Interviewer: The target is a phasin domain-containing protein from Alcaligenaceae.

Target sequence: MDLIAKQLQRAALATIDRSSSEIRRGVSALESVASVAYHEKWGDNVCWVTDRLKGQARDGVESLELAGAVPNQTQQANAKLSELMDACSVVKDSAVIGSPATQVTLVAKNLAPVKTACLELSDGLASFAHQMRATAADKDRAAHRATPSERPKFEPGTRGL

Starting binder: MSNRELLKILKFVRIQLRRPSRERGRSSSDDQDKLDAFLEAVSRRKEPTKSDIRRLMEFLRALIHNLSDSDRRVILELLREVFRA

Predicted structure:
Amino acid sequence: MDLIAKQLQRAALATIDRSSSEIRRGVSALESVASVAYHEKWGDNVCWVTDRLKGQARDGVESLELAGAVPNQTQQANAKLSELMDACSVVKDSAVIGSPATQVTLVAKNLAPVKTACLELSDGLASFAHQMRATAADKDRAAHRATPSERPKFEPGTRGL
Amino acid sequence: MSNRELLKILKFVRIQLRRPSRERGRSSSDDQDKLDAFLEAVSRRKEPTKSDIRRLMEFLRALIHNLSDSDRRVILELLREVFRA
Repeated sequence: MDLIAKQLQRAALATIDRSSSEIRRGVSALESVASVAYHEKWGDNVCWVTDRLKGQARDGVESLELAGAVPNQTQQANAKLSELMDACSVVKDSAVIGSPATQVTLVAKNLAPVKTACLELSDGLASFAHQMRATAADKDRAAHRATPSERPKFEPGTRGL
Repeated sequence: MSNRELLKILKFVRIQLRRPSRERGRSSSDDQDKLDAFLEAVSRRKEPTKSDIRRLMEFLRALIHNLSDSDRRVILELLREVFRA
């Protein structure tokens, strides 16, 4: 086993777990700033927290690829990330267009798709990270038990009679 | 170390550089631009050079300085393996 690849996988898996937790905290932070009474910086705060959430989600999905996820896992994660990015764009637009009352109403309405996509992505990232750790552990156990001689028992030039 | 492995490590470093900037709300665009240029240069080569490995180690050391203790330990293990290769 290449030790560099093994250490990179460990580091990427740690980033995936952090991103899964950060996404959940980011949804809570977004709900919090959106529920505060309207003020001069209200829209900017919603946008800033939304952009931070988008970045945390992207970091997790990119780290999934670096951890050696199979194409089906990366395809599923990228599809959910795309849904999250679209939902976040709607929230950001809602936060800057129209009257204060309209902004507050539309952001509150449009948080639900963000929350759904975030919770699904968070669960998916955690599940894939768990699966990849289990697979790596199985491979390590199999390699340890099945470590045969690097040389064949019979070399072609010496296997005569 | 293969060029593919080097590119993966650089992409990992890029993710880590974005995280502190996002938390402070400040762009560290100079460091990110340097890393993106390095990624592009490495992607054009078929094999890593000694200079590529030294530059990767410089990025890893700088990254370790700015991280929490738990994150730092993980990156330090990666730096050690890169040095041994």

Designer: All structures and affinity outcomes here are predictions, with no measurements behind them.

Interviewer: What do the binder mutations K8M, R22L and A85S do?

Designer: Expected affinity is about unchanged, so the starting design remains the incumbent. L22 gives up the arginine's salt bridge to target D59, but also its proximity to the like-charged target R58. M8 trades target L8 for E65 while keeping L66, and S85 only grazes the target.

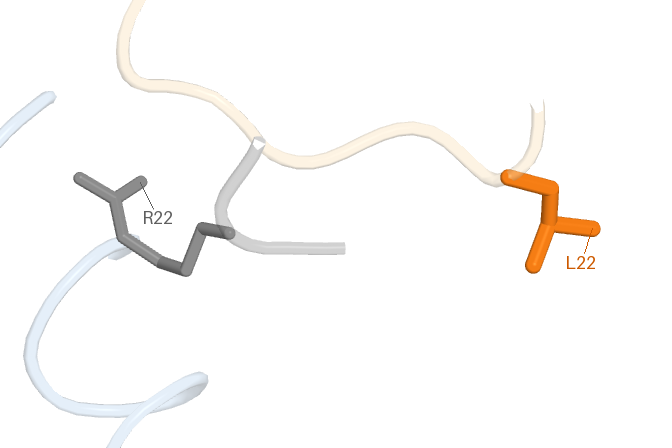
R22L, with the old binder overlaid on the new pose and no target residue near enough to draw; close-ups show old side chains gray, new ones orange and target residues blue. Dashes in these pictures mark polar contacts in a single prediction; a bond that most other predictions lack is treated as absent in the text.

Interviewer: What about S68L, V74H and E81L?

Designer: This candidate is expected to enhance affinity and becomes the incumbent. On helix 4, H74 still touches target A11 and adds a backbone hydrogen bond with target Q7. L81 meets target L3, I4 and Q7, a largely greasy patch that plausibly prefers leucine to glutamate. Loop residue L68 makes no lasting contact. No single mutation can take the credit.

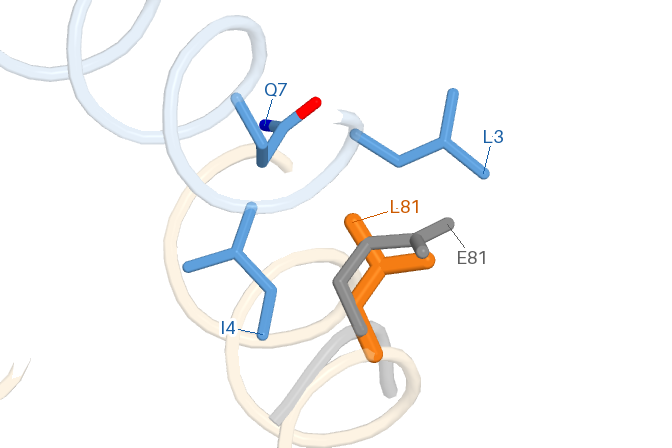
E81L beside target L3, I4 and Q7.

Interviewer: And E5L, I9V and R19S, on helix 1?

Designer: Predicted affinity holds level, and the incumbent stays. L5 removes a negative charge near target D2 but loses a hydrogen bond to the target's A5 backbone. S19 exchanges a salt bridge with target E22 for a hydrogen bond to D59, and V9 remains peripheral. Gains and losses may cancel.

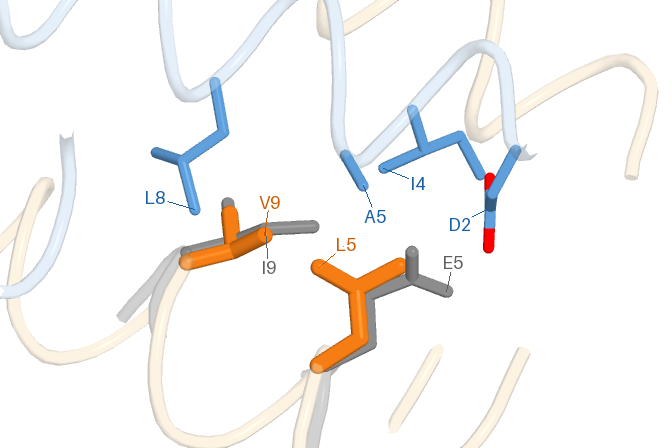
E5L and I9V with target D2, I4, A5 and L8.

Interviewer: How do K11M, D71Y and E77L fare?

Designer: They are expected to reduce affinity and are dropped. Y71 lies against target A14, T15 and R18, but cannot form the aspartate's salt bridge to that arginine, a likely cost. M11 and L77 keep their respective target partners, L66 and Q7.

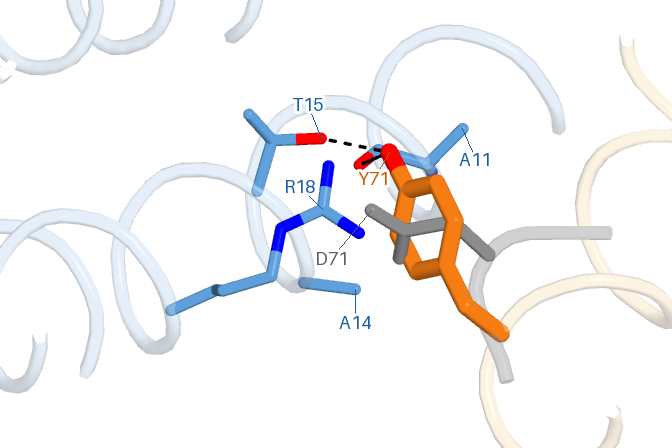
D71Y with target A11, A14, T15 and R18.

Interviewer: Suppose the incumbent takes R22Q, E77R and L81F.

Designer: That is expected to reduce affinity sharply. Q22 loses the bridge to target D59 and the packing against R52, G55 and Q56. R77 and F81 keep their neighbors, yet binder H74 loses its hydrogen bond. Since leucine at 22 was tolerated earlier, the helix 4 changes may share the blame.

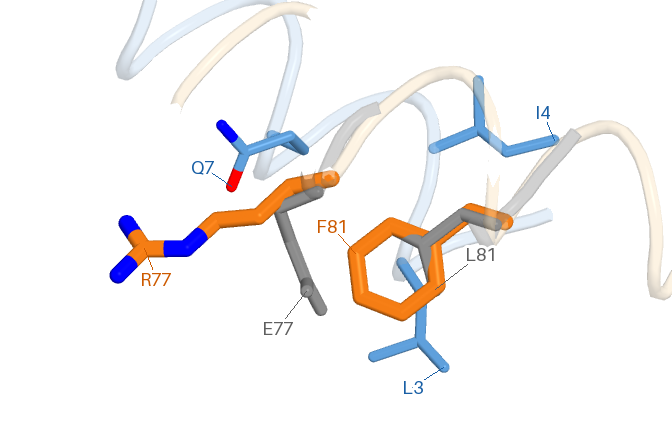
L81F and E77R near target L3, I4 and Q7.

Interviewer: What happens with R18K, R19K and R22A?

Designer: A reduction in affinity is expected, so the incumbent stands. K18 still pairs with target E62 but not D59, K19 loses target E22, and A22 has no stable partner. Arginine's broad charged tip can span neighboring carboxylates, which lysine seems unable to match here.

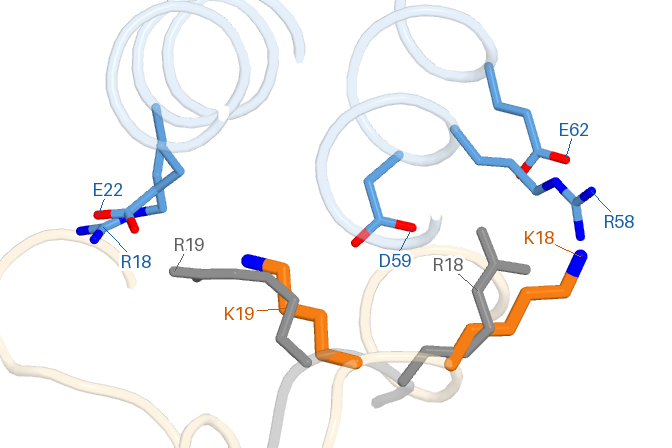
R19K and R18K with target R18, E22, R58, D59 and E62.

Interviewer: And R18N, G25V and E77T?

Designer: These are expected to reduce affinity greatly. Short, neutral N18 forfeits the salt bridges to target D59 and E62, probably the main damage, and binder R19 also lets go of target E22. Loop residue 25 was hardly involved, and T77 still rests on target Q7.

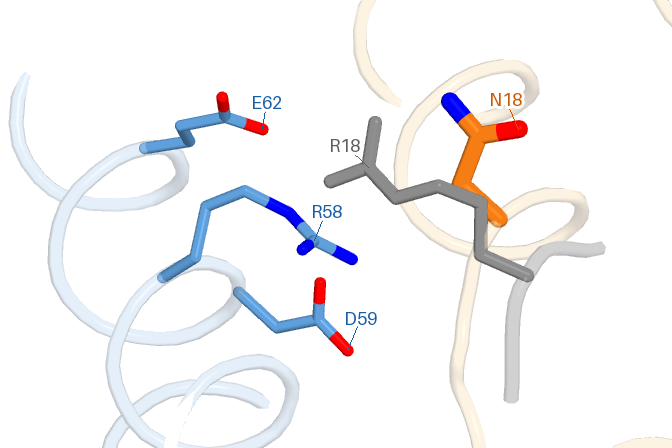
R18N with target R58, D59 and E62.

Interviewer: Where do I15E, R22K and D71Y lead?

Designer: To a large expected reduction in affinity, with no reliable placement of the binder. The incumbent's I15 lies against target D59, E62 and S63, so a glutamate there would probably be repelled. The other mutations alter salt-bridging residues, leaving the cause uncertain.

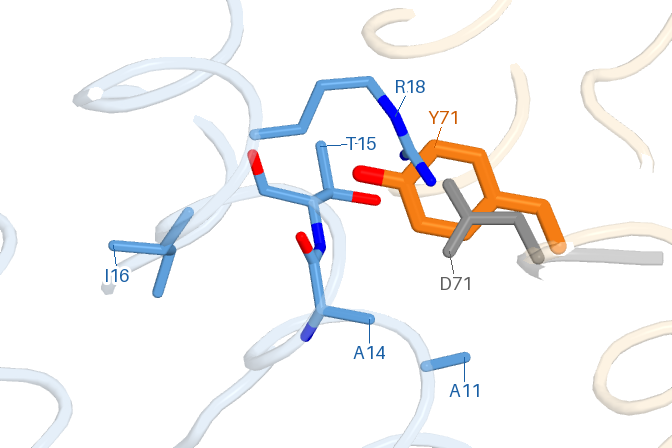
D71Y, with the variant overlaid on the earlier pose, near target A11, A14, T15, I16 and R18.

Interviewer: What about I9V, Q16A and L78Y?

Designer: Here too, expected affinity is much reduced. A16 cannot make the glutamine's hydrogen bond to target T15. The bulkier Y78 shifts from target Q7 to I4 and L8, and binder H74's hydrogen bond disappears. I9V appeared in a neutral candidate, so I suspect the other mutations more.

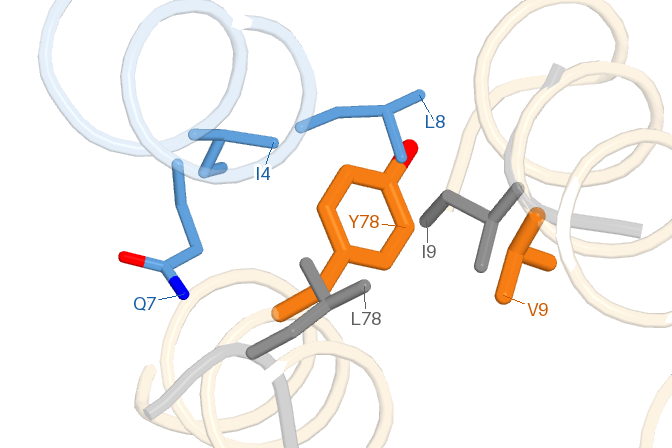
L78Y and I9V with target I4, Q7 and L8.

Interviewer: How about K8I, F12N and H74R?

Designer: They are expected to reduce affinity severely, and no trustworthy pose emerges. The incumbent's F12 covers target L8, A11 and L66, a hydrophobic surface that a small polar asparagine should suit poorly. Replacing K8 and H74 could also contribute.

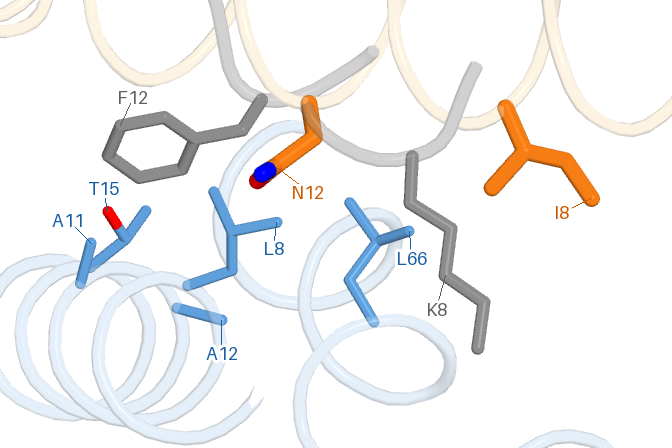
F12N and K8I with target L8, A11, A12, T15 and L66.

Interviewer: What does E5L do alongside L10M and E23D?

Designer: The combination is expected to reduce affinity and is set aside. L5 sits on target I4 and A5 as in its earlier candidate, while M10 and D23 make no consistent contact with the target. The contacts don't explain this loss.

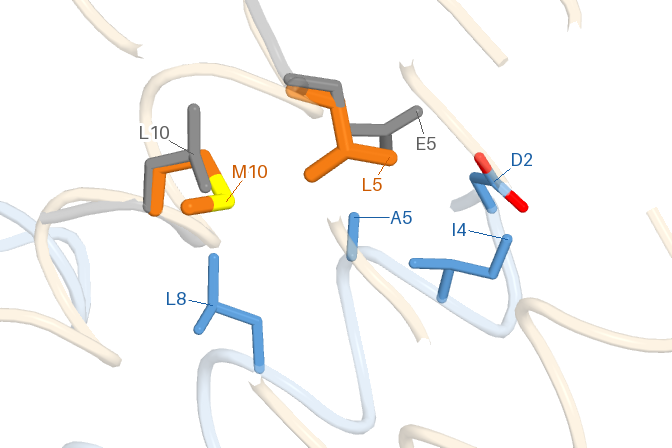
E5L and L10M with target D2, I4, A5 and L8.

Interviewer: And I9K, F12W and E23R?

Designer: A steep reduction in affinity is expected, and the binder's position becomes uncertain. Tryptophan may be too large for the site F12 fills, while K9 would bring a charge near the hydrophobic target I4 and L8. Their effects cannot be separated from E23R.

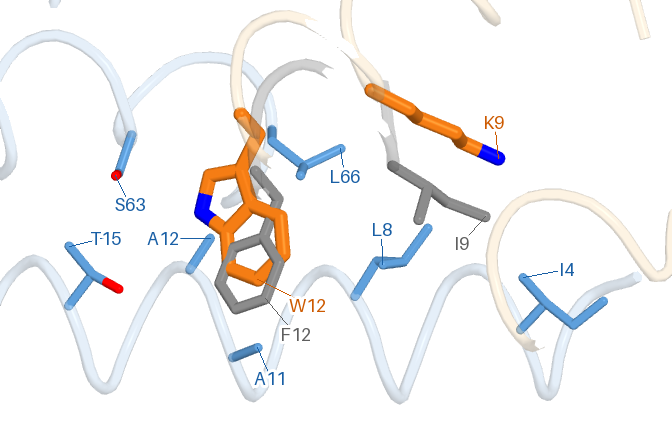
F12W and I9K with target I4, L8, A11, A12, T15, S63 and L66.

Interviewer: What comes of E5L, S28P and E77A?

Designer: They are expected to enhance affinity, making this candidate the new incumbent. L5 packs against target I4 and A5 without the glutamate's charge near D2. A77 keeps contact with target Q7, and P28, which has no regular partner, might stiffen its loop. E5L brought no gain in other company, so the benefit belongs to the combination.

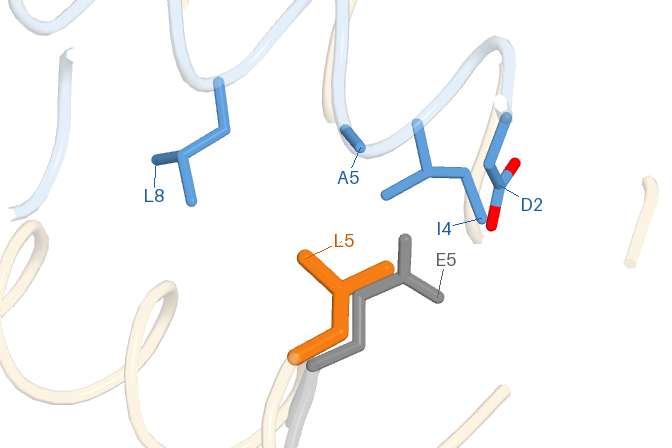
E5L with target D2, I4, A5 and L8.

Interviewer: From there, what about K8V, Q16H and H74E?

Designer: Expected affinity is heavily reduced, and the incumbent holds. E74 gains a salt bridge to target R18 but loses the Q7 hydrogen bond and the R10 contact. V8 moves from target L66 to L8, while H16 preserves the bond to target T15. Binder R22 also slips off target R52 and G55, suggesting a wider disturbance.

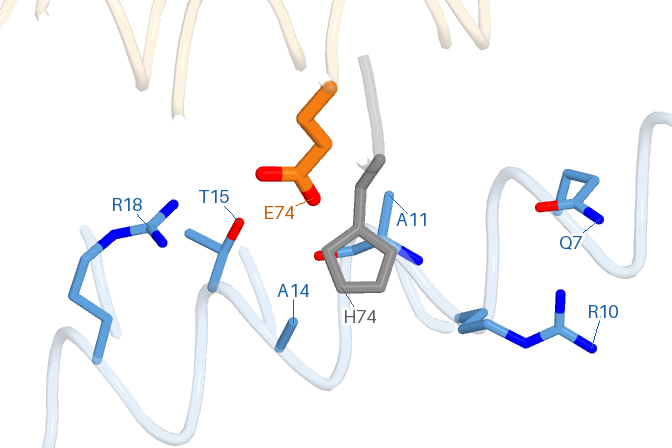
H74E with target Q7, R10, A11, A14, T15 and R18.

Interviewer: And K8W, Q16S and R19N?

Designer: This set is expected to reduce affinity and is not kept. W8 reaches target L8 and hydrogen-bonds to the L66 backbone, but binder F12 loses L8 and binder L5 leaves I4 and A5, so the large ring may displace its neighbors. S16 loses target T15, though N19 bonds to target E22.

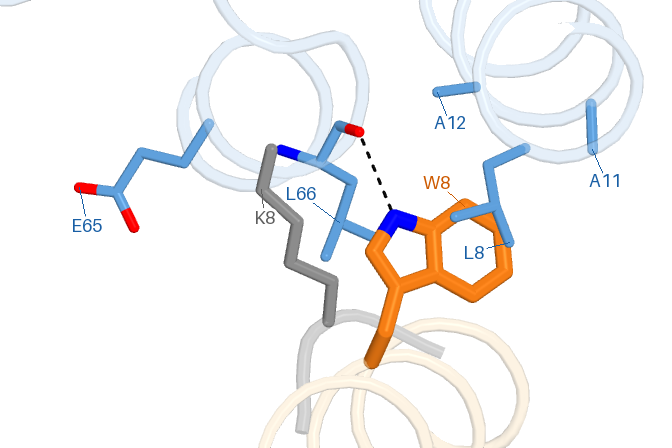
K8W with target L8, A11, A12, E65 and L66.

Interviewer: What do I15R, R22E and D71E do?

Designer: They are expected to reduce affinity substantially. R15 forms a salt bridge with target E62, but neither binder R18 nor the charge-reversed E22 now pairs with target D59. E71 hydrogen-bonds to target T15 and no longer bridges to target R18. The new bonds apparently cannot replace the old network.

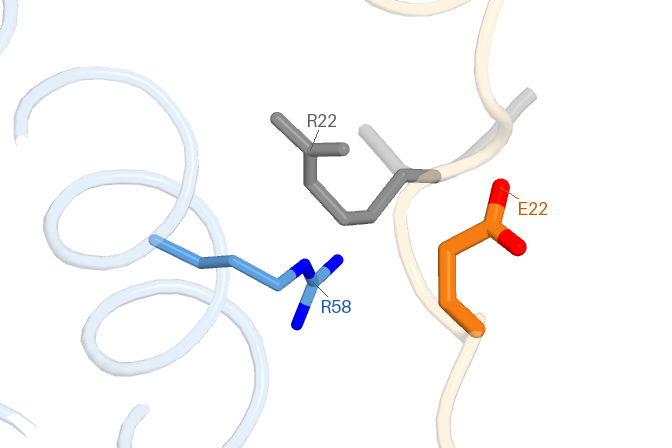
R22E near target R58, with the old binder overlaid on the new pose.

Interviewer: Which design is best overall?

Designer: The incumbent carrying E5L, S28P, S68L, V74H, E77A and E81L. It is expected to enhance affinity greatly over the start, and its interface is predicted with confidence.

Final binder: MSNRLLLKILKFVRIQLRRPSRERGRSPSDDQDKLDAFLEAVSRRKEPTKSDIRRLMEFLRALIHNLLDSDRRHILALLRLVFRA

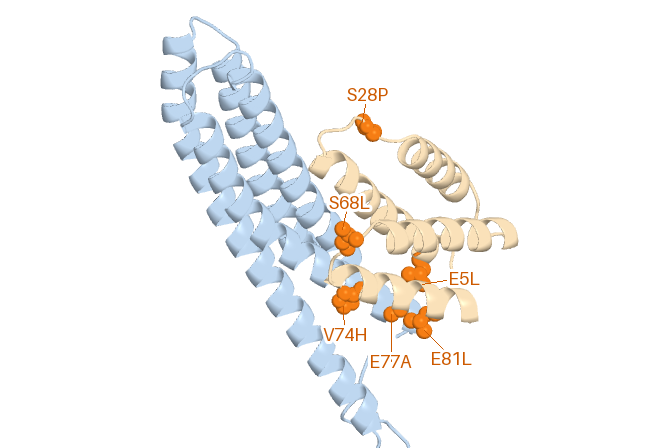
The whole final complex, with the target pale blue, the binder pale orange and side chains that differ from the start as orange spheres.

Interviewer: So what does this target want from a binder?

Designer: The predictions favor binder helices 1 and 4 covering the target's N-terminal helix with hydrophobic side chains: leucines at 5 and 81 by target I4, L78 by Q7, and F12 over L8 and A11. Binder H74, Q16 and D71 supply polar bonds to target Q7, T15 and R18, respectively. At the acidic target D59 and E62, they favor arginine at 18, isoleucine at 15 and, less strictly, arginine at 22. Positions 19 and 77 appear more flexible.

Because mutations came in groups, the warnings are inferences. The predictions disfavor charge at 15, replacing F12, R18 or D71, and larger aromatic rings at 8, 78 or 81. A new salt bridge seems a poor bargain when established contacts are lost with it.